Substitutions in a minibinder against a Rachicladosporium RNase III domain

The target is an RNase III domain-containing protein from the fungus Rachicladosporium, and the sequence used here may be just one domain of it. The site is a helical stretch near its N-terminus, rich in aromatic and basic side chains, together with the loop that follows. The binder is a three-helix protein of 71 residues. All structures and binding outcomes described here are computed, and none comes from a measurement.

Target sequence: MNHYSEIWQAFMMKRAAQDHVERDFGYRFKSKALLAQALDASGMGQADGNKRLALLGDKMAAAVVTAEWYMSGAPRASADRLIQAQSDADLAATTRSIDLVDIITFNPGLSKRQALASAKTLANALEAILGAIYIDSGNDLNAVKAALESLSIPTSPSDAGE

Starting binder sequence: DVEELVEKVKKLLERVKKKLGGEDPDLVEQQKDYFEEIAEAARSDSPSRESAISDLEDLEEFFEELLKALQ

In silico complex, binder last:
Amino acid sequence: MNHYSEIWQAFMMKRAAQDHVERDFGYRFKSKALLAQALDASGMGQADGNKRLALLGDKMAAAVVTAEWYMSGAPRASADRLIQAQSDADLAATTRSIDLVDIITFNPGLSKRQALASAKTLANALEAILGAIYIDSGNDLNAVKAALESLSIPTSPSDAGE
Amino acid sequence: DVEELVEKVKKLLERVKKKLGGEDPDLVEQQKDYFEEIAEAARSDSPSRESAISDLEDLEEFFEELLKALQ
């Protein structure tokens, strides 16, 4: 495979990654650069790669389930369970189950085994995509809620078996 | 506006094809097919129009960087 073929294949793989995310999260991005930033777990990109988006996504996902819990009138324990379903371990399991690991840009100084073993890195990537959805949608928490539902992450006490 | 972008990307593709000198015909065909698909979508009234315009802008940048590397 020559140099041109490798460069073109890399370009087309980036396109395939965007389609993959849009399918799994049920969201079509307007800004492809924002999605690329969310997938950047390398630490080599601007603003520490995806870390700022991950913080935003973490808080927006929590806000979705907290608002649903409040409106439902369910006991406080239901809110605690909804937040626990967003643990790093649970989010990393979701990241693995949808093969998102195949399209995350990892730190080139890590072995593939080390990169794939980090629950925090995998959870951050999923949260960063949620943060990117929030921004790209124009600060629409309903888009974040729809993404959580598409990923089968509980969003209300009734979804959690209440 | 869309037609200006489409024509610009088309000219860039022709320059890449010329630089390859017939060496990678399958690669050139893949690039042409992709370009034509997203150009058609960018001209349409479909929900994919905005995404296709962004795809054309990405392809424009890709070809421009490639041609700089070939000089």

At the start, the binder's Leu20, Leu27, Gln31, Tyr34, Leu59, Phe62 and Leu66 cover a patch formed mainly by the target's Tyr4, Ile7, Trp8 and Phe11. Binder Asp55 makes a salt bridge with target Arg15. Each variant is compared with the parent sequence, the highest-ranked design at that point. Substitutions are always in the binder.

The predicted effect of serine 54 to glycine is that binding gets neither stronger nor weaker. Ser54, in the third helix, rests against target Lys32, whereas glycine only grazes target Arg28. The serine side chain seems to contribute little in this arrangement, and the parent sequence stays as it is.

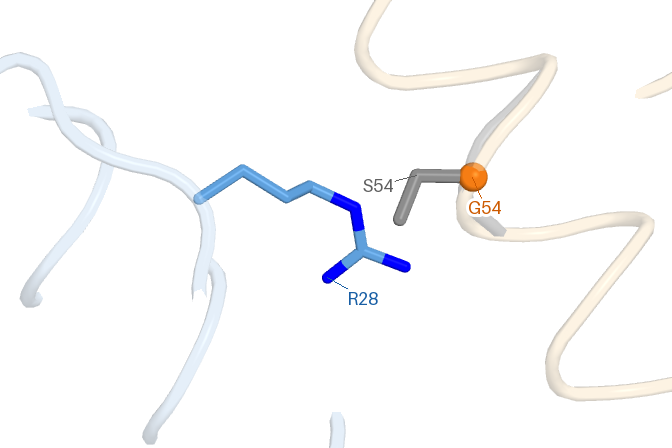
Serine 54 to glycine near target Arg28, with the old binder overlaid on the new pose, the old side chain in gray, the new residue in orange and target residues in blue. Only one of the repeated predictions is pictured each time, with dashes for its possible hydrogen bonds; only those that persist from model to model count as bonds in the text.

The predicted binding call for serine 51 to arginine with aspartate 58 to asparagine is a large loss. In the parent's third helix, Ser51 lies at the fringe of target Arg28 and Lys32, and Asp58 lies against target Phe11. The variant cannot be placed reliably on the target. Adding a positive charge and removing a negative one may be unfavorable beside so many basic residues, though the two effects cannot be separated. Both substitutions are dropped.

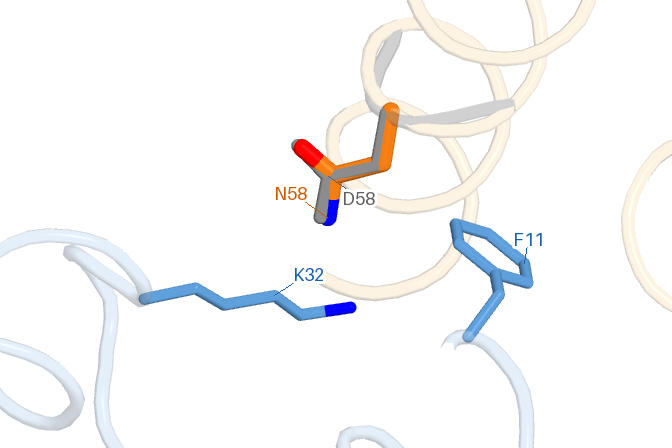
Aspartate 58 to asparagine, overlaid on the parent's pose, with target Phe11 and Lys32.

Set against the parent sequence, aspartate 24 to histidine is predicted to bind better. This residue, in the loop after the first helix, trades a hydrogen bond to target Asn2 for one to target Tyr4, and the binder shifts. Binder Glu50 gains a salt bridge with target Lys30, which binder Ser54 also now touches. Meanwhile binder Leu27 leaves target Tyr4 and Ser5, and binder Tyr34 leaves target Met12. The benefit may come from the whole repositioning as much as from the new hydrogen bond. His24 is carried forward.

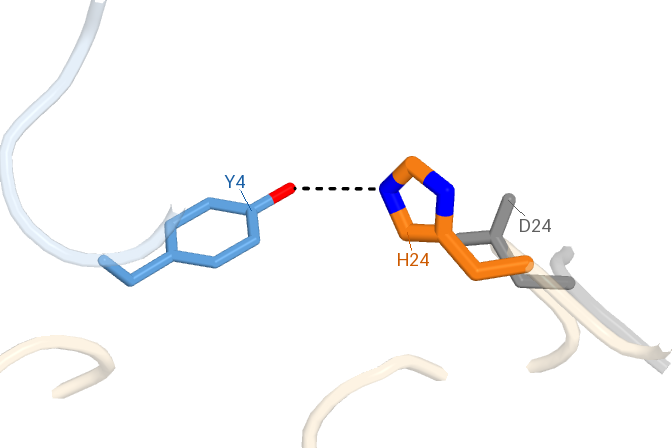
Aspartate 24 to histidine beside target Tyr4, with the old binder overlaid on the new pose.

Binding is modelled for glutamate 65 to lysine with leucine 70 to valine, which together hurt it. Near the end of the third helix, position 65 still meets target Ile7 and position 70 still meets target Tyr4. Elsewhere, binder Asp58 gains a salt bridge with target Lys14, while binder Ser54 loses its contact with target Lys30. These contacts do not clearly explain the decline, although valine is shorter than leucine and less suited to a helix. Neither substitution is kept.

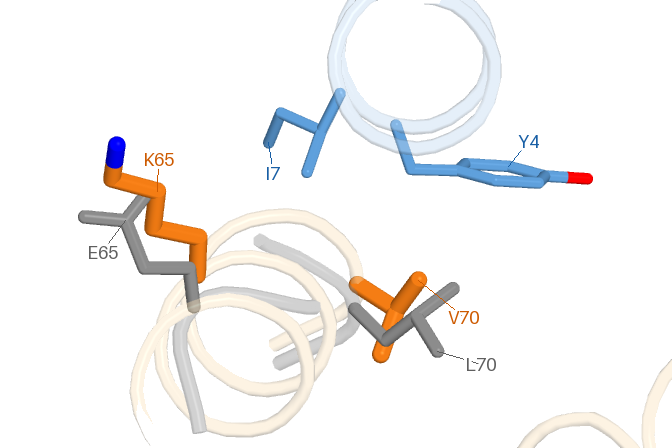
Glutamate 65 to lysine and leucine 70 to valine, with target Tyr4 and Ile7.

The expected effect of aspartate 58 to leucine with phenylalanine 62 to isoleucine is that binding gets much weaker. In the current parent, Asp58 forms a salt bridge with target Lys32, and Phe62 sits among target Ile7, Trp8 and Phe11. The variant has no dependable binding arrangement. Leucine cannot pair with a charge, and isoleucine lacks the broad ring that spans the hydrophobic patch, so either could be responsible. The parent is retained.

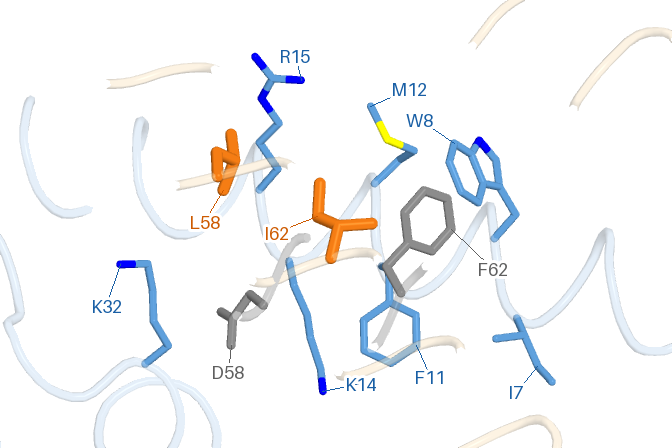
Phenylalanine 62 to isoleucine and aspartate 58 to leucine, with target residues including Ile7, Trp8, Phe11 and Lys32.

For aspartate 55 to asparagine with aspartate 58 to glutamate, the computed binding call is a loss. Asp55 has salt bridges with target Arg28 and Lys32, while the neutral asparagine only brushes target Gln18 and Arg28. The longer Glu58 keeps its position's bridge to target Lys32 and also reaches Lys14. However, binder Glu50 and Ser54 both lose hold of target Lys30. The losses along the target's loop may outweigh the added bridge, and the pair is set aside.

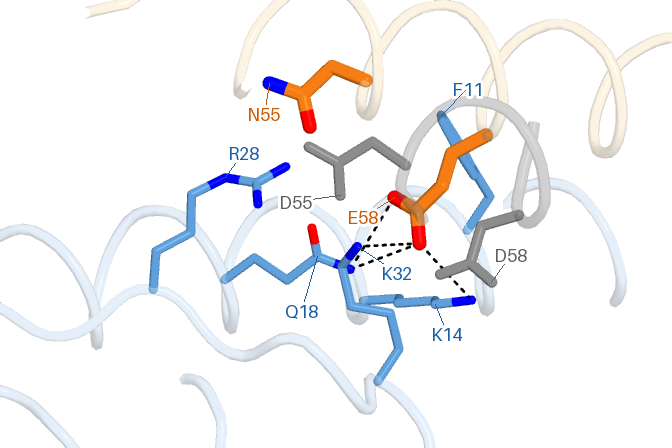
Aspartate 58 to glutamate and aspartate 55 to asparagine, with target Phe11, Lys14, Gln18, Arg28 and Lys32.

Relative to the parent sequence, the combination of aspartate 55 to serine, aspartate 58 to glutamate and leucine 70 to methionine is predicted to be better. Ser55 gives up the aspartate's salt bridges and is only marginally in contact with target Lys32. Glu58 forms a salt bridge with target Lys14, hydrogen bonds to Gln18 and lies along Lys32. Met70 meets target Tyr4, as leucine does.

The contacts with the target's loop also reorganize. Binder Ser51 gains hydrogen bonds to the Phe29 backbone and to Lys32, and binder Ser54 moves its backbone-directed hydrogen bond from target Lys30 to Lys32. Binder Leu66 loses contact with target Ile7. Since Glu58 also appears in the preceding variant, it does not ensure a gain by itself. A small residue at 55 may let the helix settle against the loop, but no substitution is isolated here. All three enter the parent sequence.

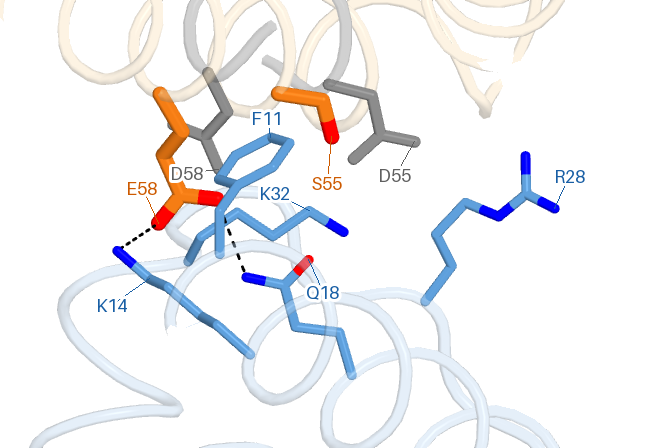
Aspartate 58 to glutamate and aspartate 55 to serine, with target Phe11, Lys14, Gln18, Arg28 and Lys32.

Binding is computed for glutamate 58 to tyrosine, which hurts it severely. Tyrosine keeps a hydrogen bond to target Gln18 and rests on Arg15 and Lys32, but the salt bridge to Lys14 is gone. The binder shifts, bringing its Val16 onto target Trp8 and its Lys19 onto target Tyr4, while its Glu50 and Ser51 come away from target Lys30 and Arg28. A bulky, neutral ring appears to be a poor replacement for an acid between lysines. Glu58 stays.

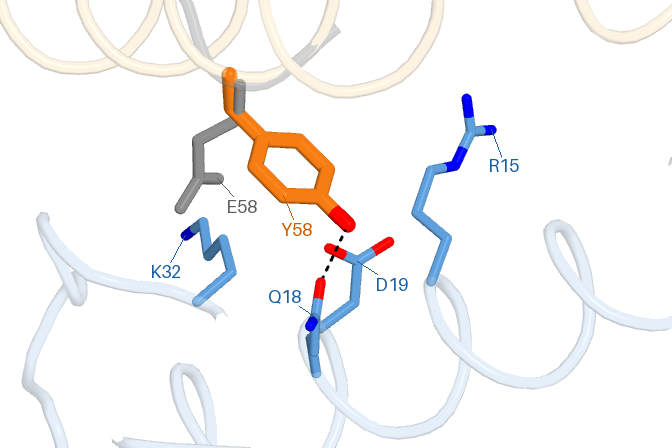
Glutamate 58 to tyrosine with target Arg15, Gln18, Asp19 and Lys32, the old binder overlaid on the new pose.

The combined effect of valine 16 to leucine, tyrosine 34 to alanine and glutamate 65 to isoleucine is predicted to be far weaker binding. In the parent, Val16 in the first helix just reaches target Trp8, Tyr34 in the second lies against target Arg15, and Glu65 in the third meets target Ile7. No trustworthy complex emerges for the variant. Removing the ring beside the arginine is a plausible cause, but the other substitutions could contribute. None is carried forward.

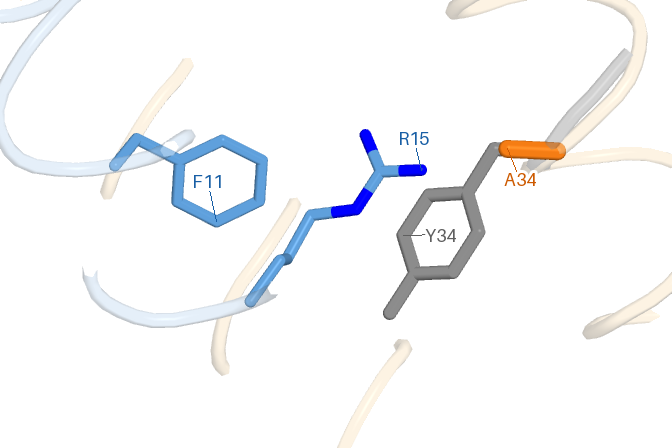
Tyrosine 34 to alanine, overlaid on the parent's pose, with target Phe11 and Arg15.

The predicted call for glutamine 31 to asparagine is a large loss of binding. Gln31, in the second helix, lies against target Trp8 and hydrogen bonds to Arg15. Asparagine still touches the tryptophan but loses the hydrogen bond, and binder Ala69 comes off target His3. The amide is the same but sits on a chain one carbon shorter, which suggests that reach matters here. Glutamine is retained.

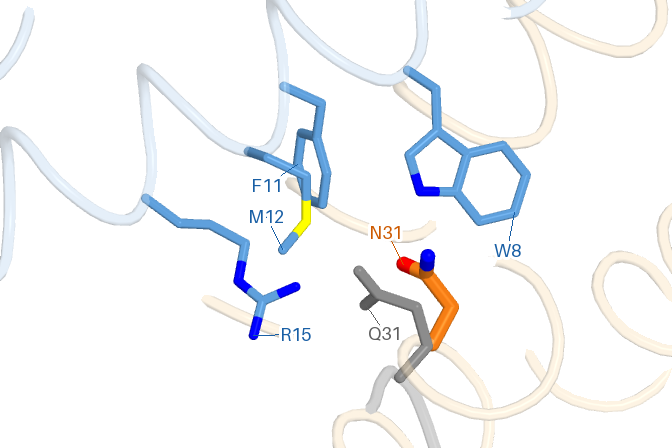
Glutamine 31 to asparagine, with target Trp8, Phe11, Met12 and Arg15.

Compared with the parent sequence, glutamine 31 to arginine is predicted to be far worse. The glutamine's contacts with target Trp8 and Arg15 give way to a complex too uncertain to interpret. Arginine has ample length, but it cannot accept a hydrogen bond from Arg15 and would bring like charges together. The position seems to need both reach and an acceptor, and the parent is unchanged.

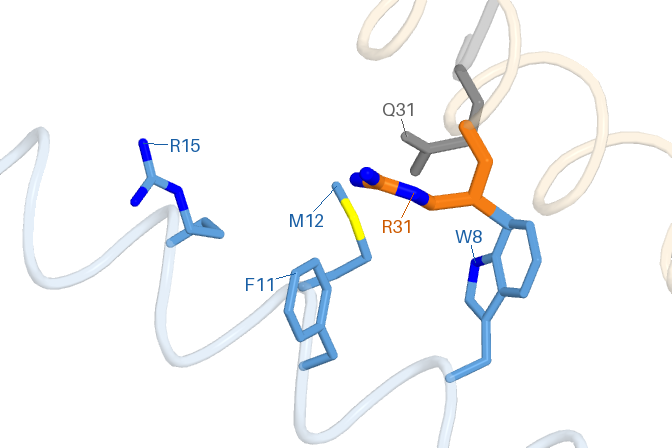
Glutamine 31 to arginine, with target Trp8, Phe11, Met12 and Arg15.

Binding is modelled for serine 54 to lysine, which hurts it greatly. Ser54 hydrogen bonds to the backbone of target Lys32, and with lysine the binder finds no well-defined placement. Given that glycine is tolerated here in the starting design, the trouble is probably a long, positive side chain pressed toward a basic loop, more than the missing hydroxyl. The substitution is dropped.

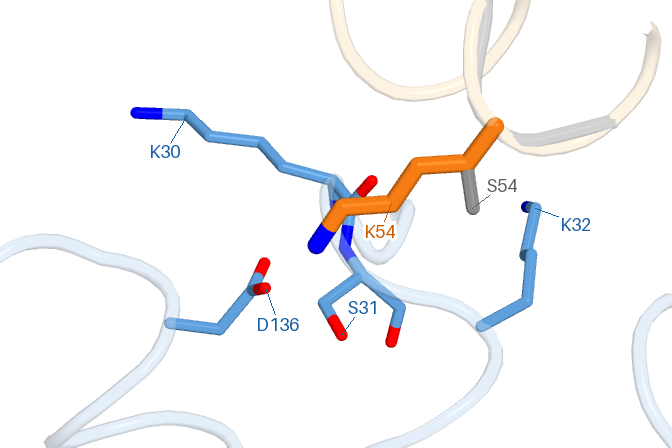
Serine 54 to lysine, overlaid on the parent's pose, with target Lys30, Ser31, Lys32 and Asp136.

The expected effect of serine 55 to proline is that binding gets much weaker. Ser55 makes only a glancing contact with target Lys32, yet the variant's position on the target becomes uncertain. Proline lacks the backbone NH that a helix uses for hydrogen bonding, so it may distort the segment that presents binder Ser51, Ser54 and Glu58. Serine stays.

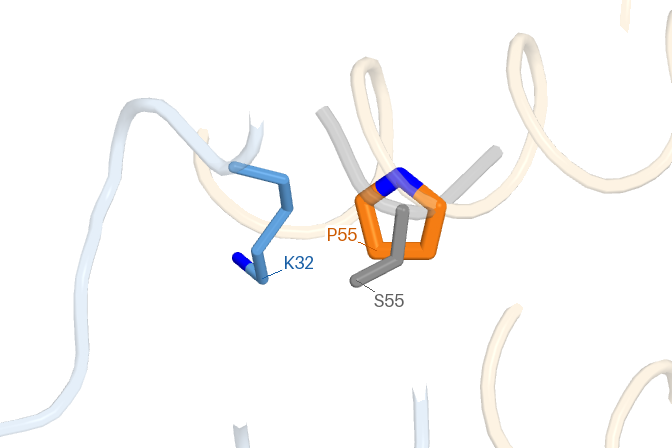
Serine 55 to proline, with target Lys32.

The computed binding call for glutamate 23 to glycine with glutamine 31 to asparagine is a loss. Glu23, in the binder's loop, skims target Tyr4, and glycine makes no consistent contact. Asn31 again keeps target Trp8 but misses Arg15, and binder Ala69 again leaves target His3. Binder Val16 and Leu66 gain contacts with target Trp8 and Ile7, respectively. The decline is milder than with Asn31 alone, so the glycine may compensate in part, but the pair is not kept.

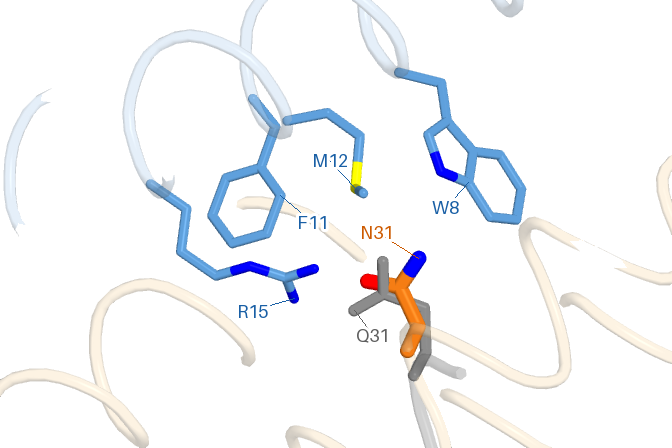
Glutamine 31 to asparagine in the variant that also carries Gly23, with target Trp8, Phe11, Met12 and Arg15.

Set beside the parent sequence, leucine 27 to arginine is predicted to bind better. Both side chains lie against target Trp8 from the second helix, and binder Leu66 regains its contact with target Ile7. Arginine can lay its aliphatic stem and flat, charged end along a tryptophan ring, which may explain why a positive residue suits this spot. Arg27 is carried forward.

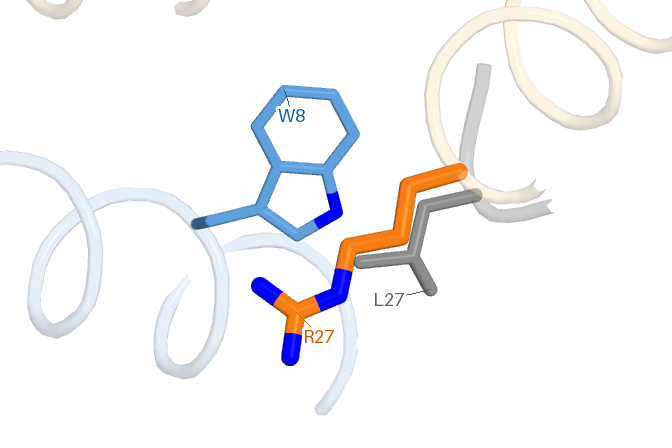
Leucine 27 to arginine, with target Trp8.

Binding is evaluated for glutamate 23 to lysine with serine 54 to alanine, which together are predicted to help it. Lys23 remains at the edge of target Tyr4, much like the glutamate. Ala54 replaces the hydrogen bond to the backbone of target Lys32 with a nonpolar contact to that residue. Alanine is small and favors helices, which could suit this close approach, but the gain cannot be assigned to either substitution alone. Both are kept.

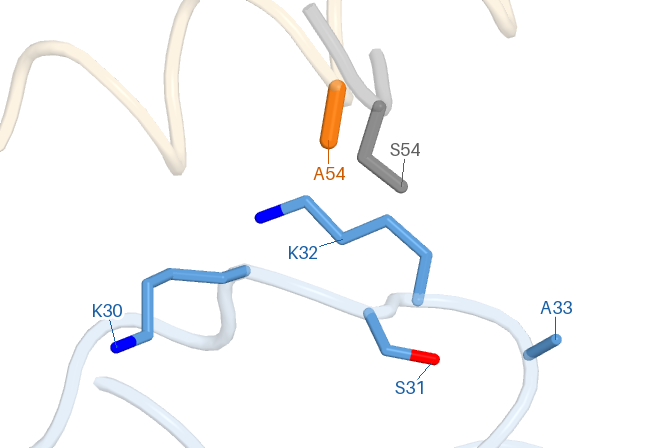
Serine 54 to alanine, with target Lys30, Ser31, Lys32 and Ala33.

This last variant is the best design overall. It ranks far above the start in predicted binding, and its interface is modelled with confidence. It differs from the start by Lys23, His24, Arg27, Ala54, Ser55, Glu58 and Met70.

Final binder sequence: DVEELVEKVKKLLERVKKKLGGKHPDRVEQQKDYFEEIAEAARSDSPSRESAIASLEELEEFFEELLKAMQ

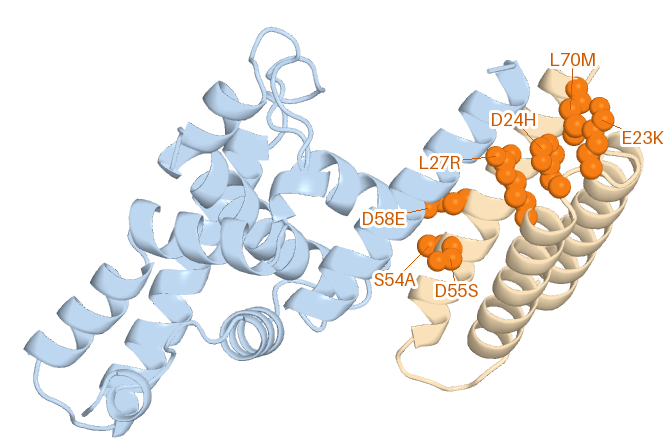
The whole final complex, with the target in pale blue, the binder in pale orange and the side chains that differ from the start as orange spheres.

The predictions favor a binder that covers the target's aromatic patch with mostly hydrophobic side chains. Binder Phe62 spans target Ile7, Trp8 and Phe11, supported by Leu20, Leu59 and Leu66, while Ala69 and Met70 cover target Tyr4. Most of these positions are never varied alone, so their roles are inferred from contacts. Single substitutions support histidine at 24, arginine at 27 beside target Trp8, and glutamine at 31, which can reach and accept a hydrogen bond from target Arg15. Binder Tyr34 lies against that same arginine.

Along the target's basic side, the predictions favor acids at binder positions 50 and 58, paired with target Lys30 and Lys14, and small residues at 51, 54 and 55, where the third helix approaches the loop. They disfavor lysine at 54, proline at 55, tyrosine at 58, and asparagine or arginine at 31. Variants that remove the ring at 34 or 62, or put arginine at 51, also fare poorly, though always alongside other substitutions. Positive charge appears acceptable near target Tyr4 and Trp8, but is best kept away from target Arg15 and the loop from Arg28 to Lys32.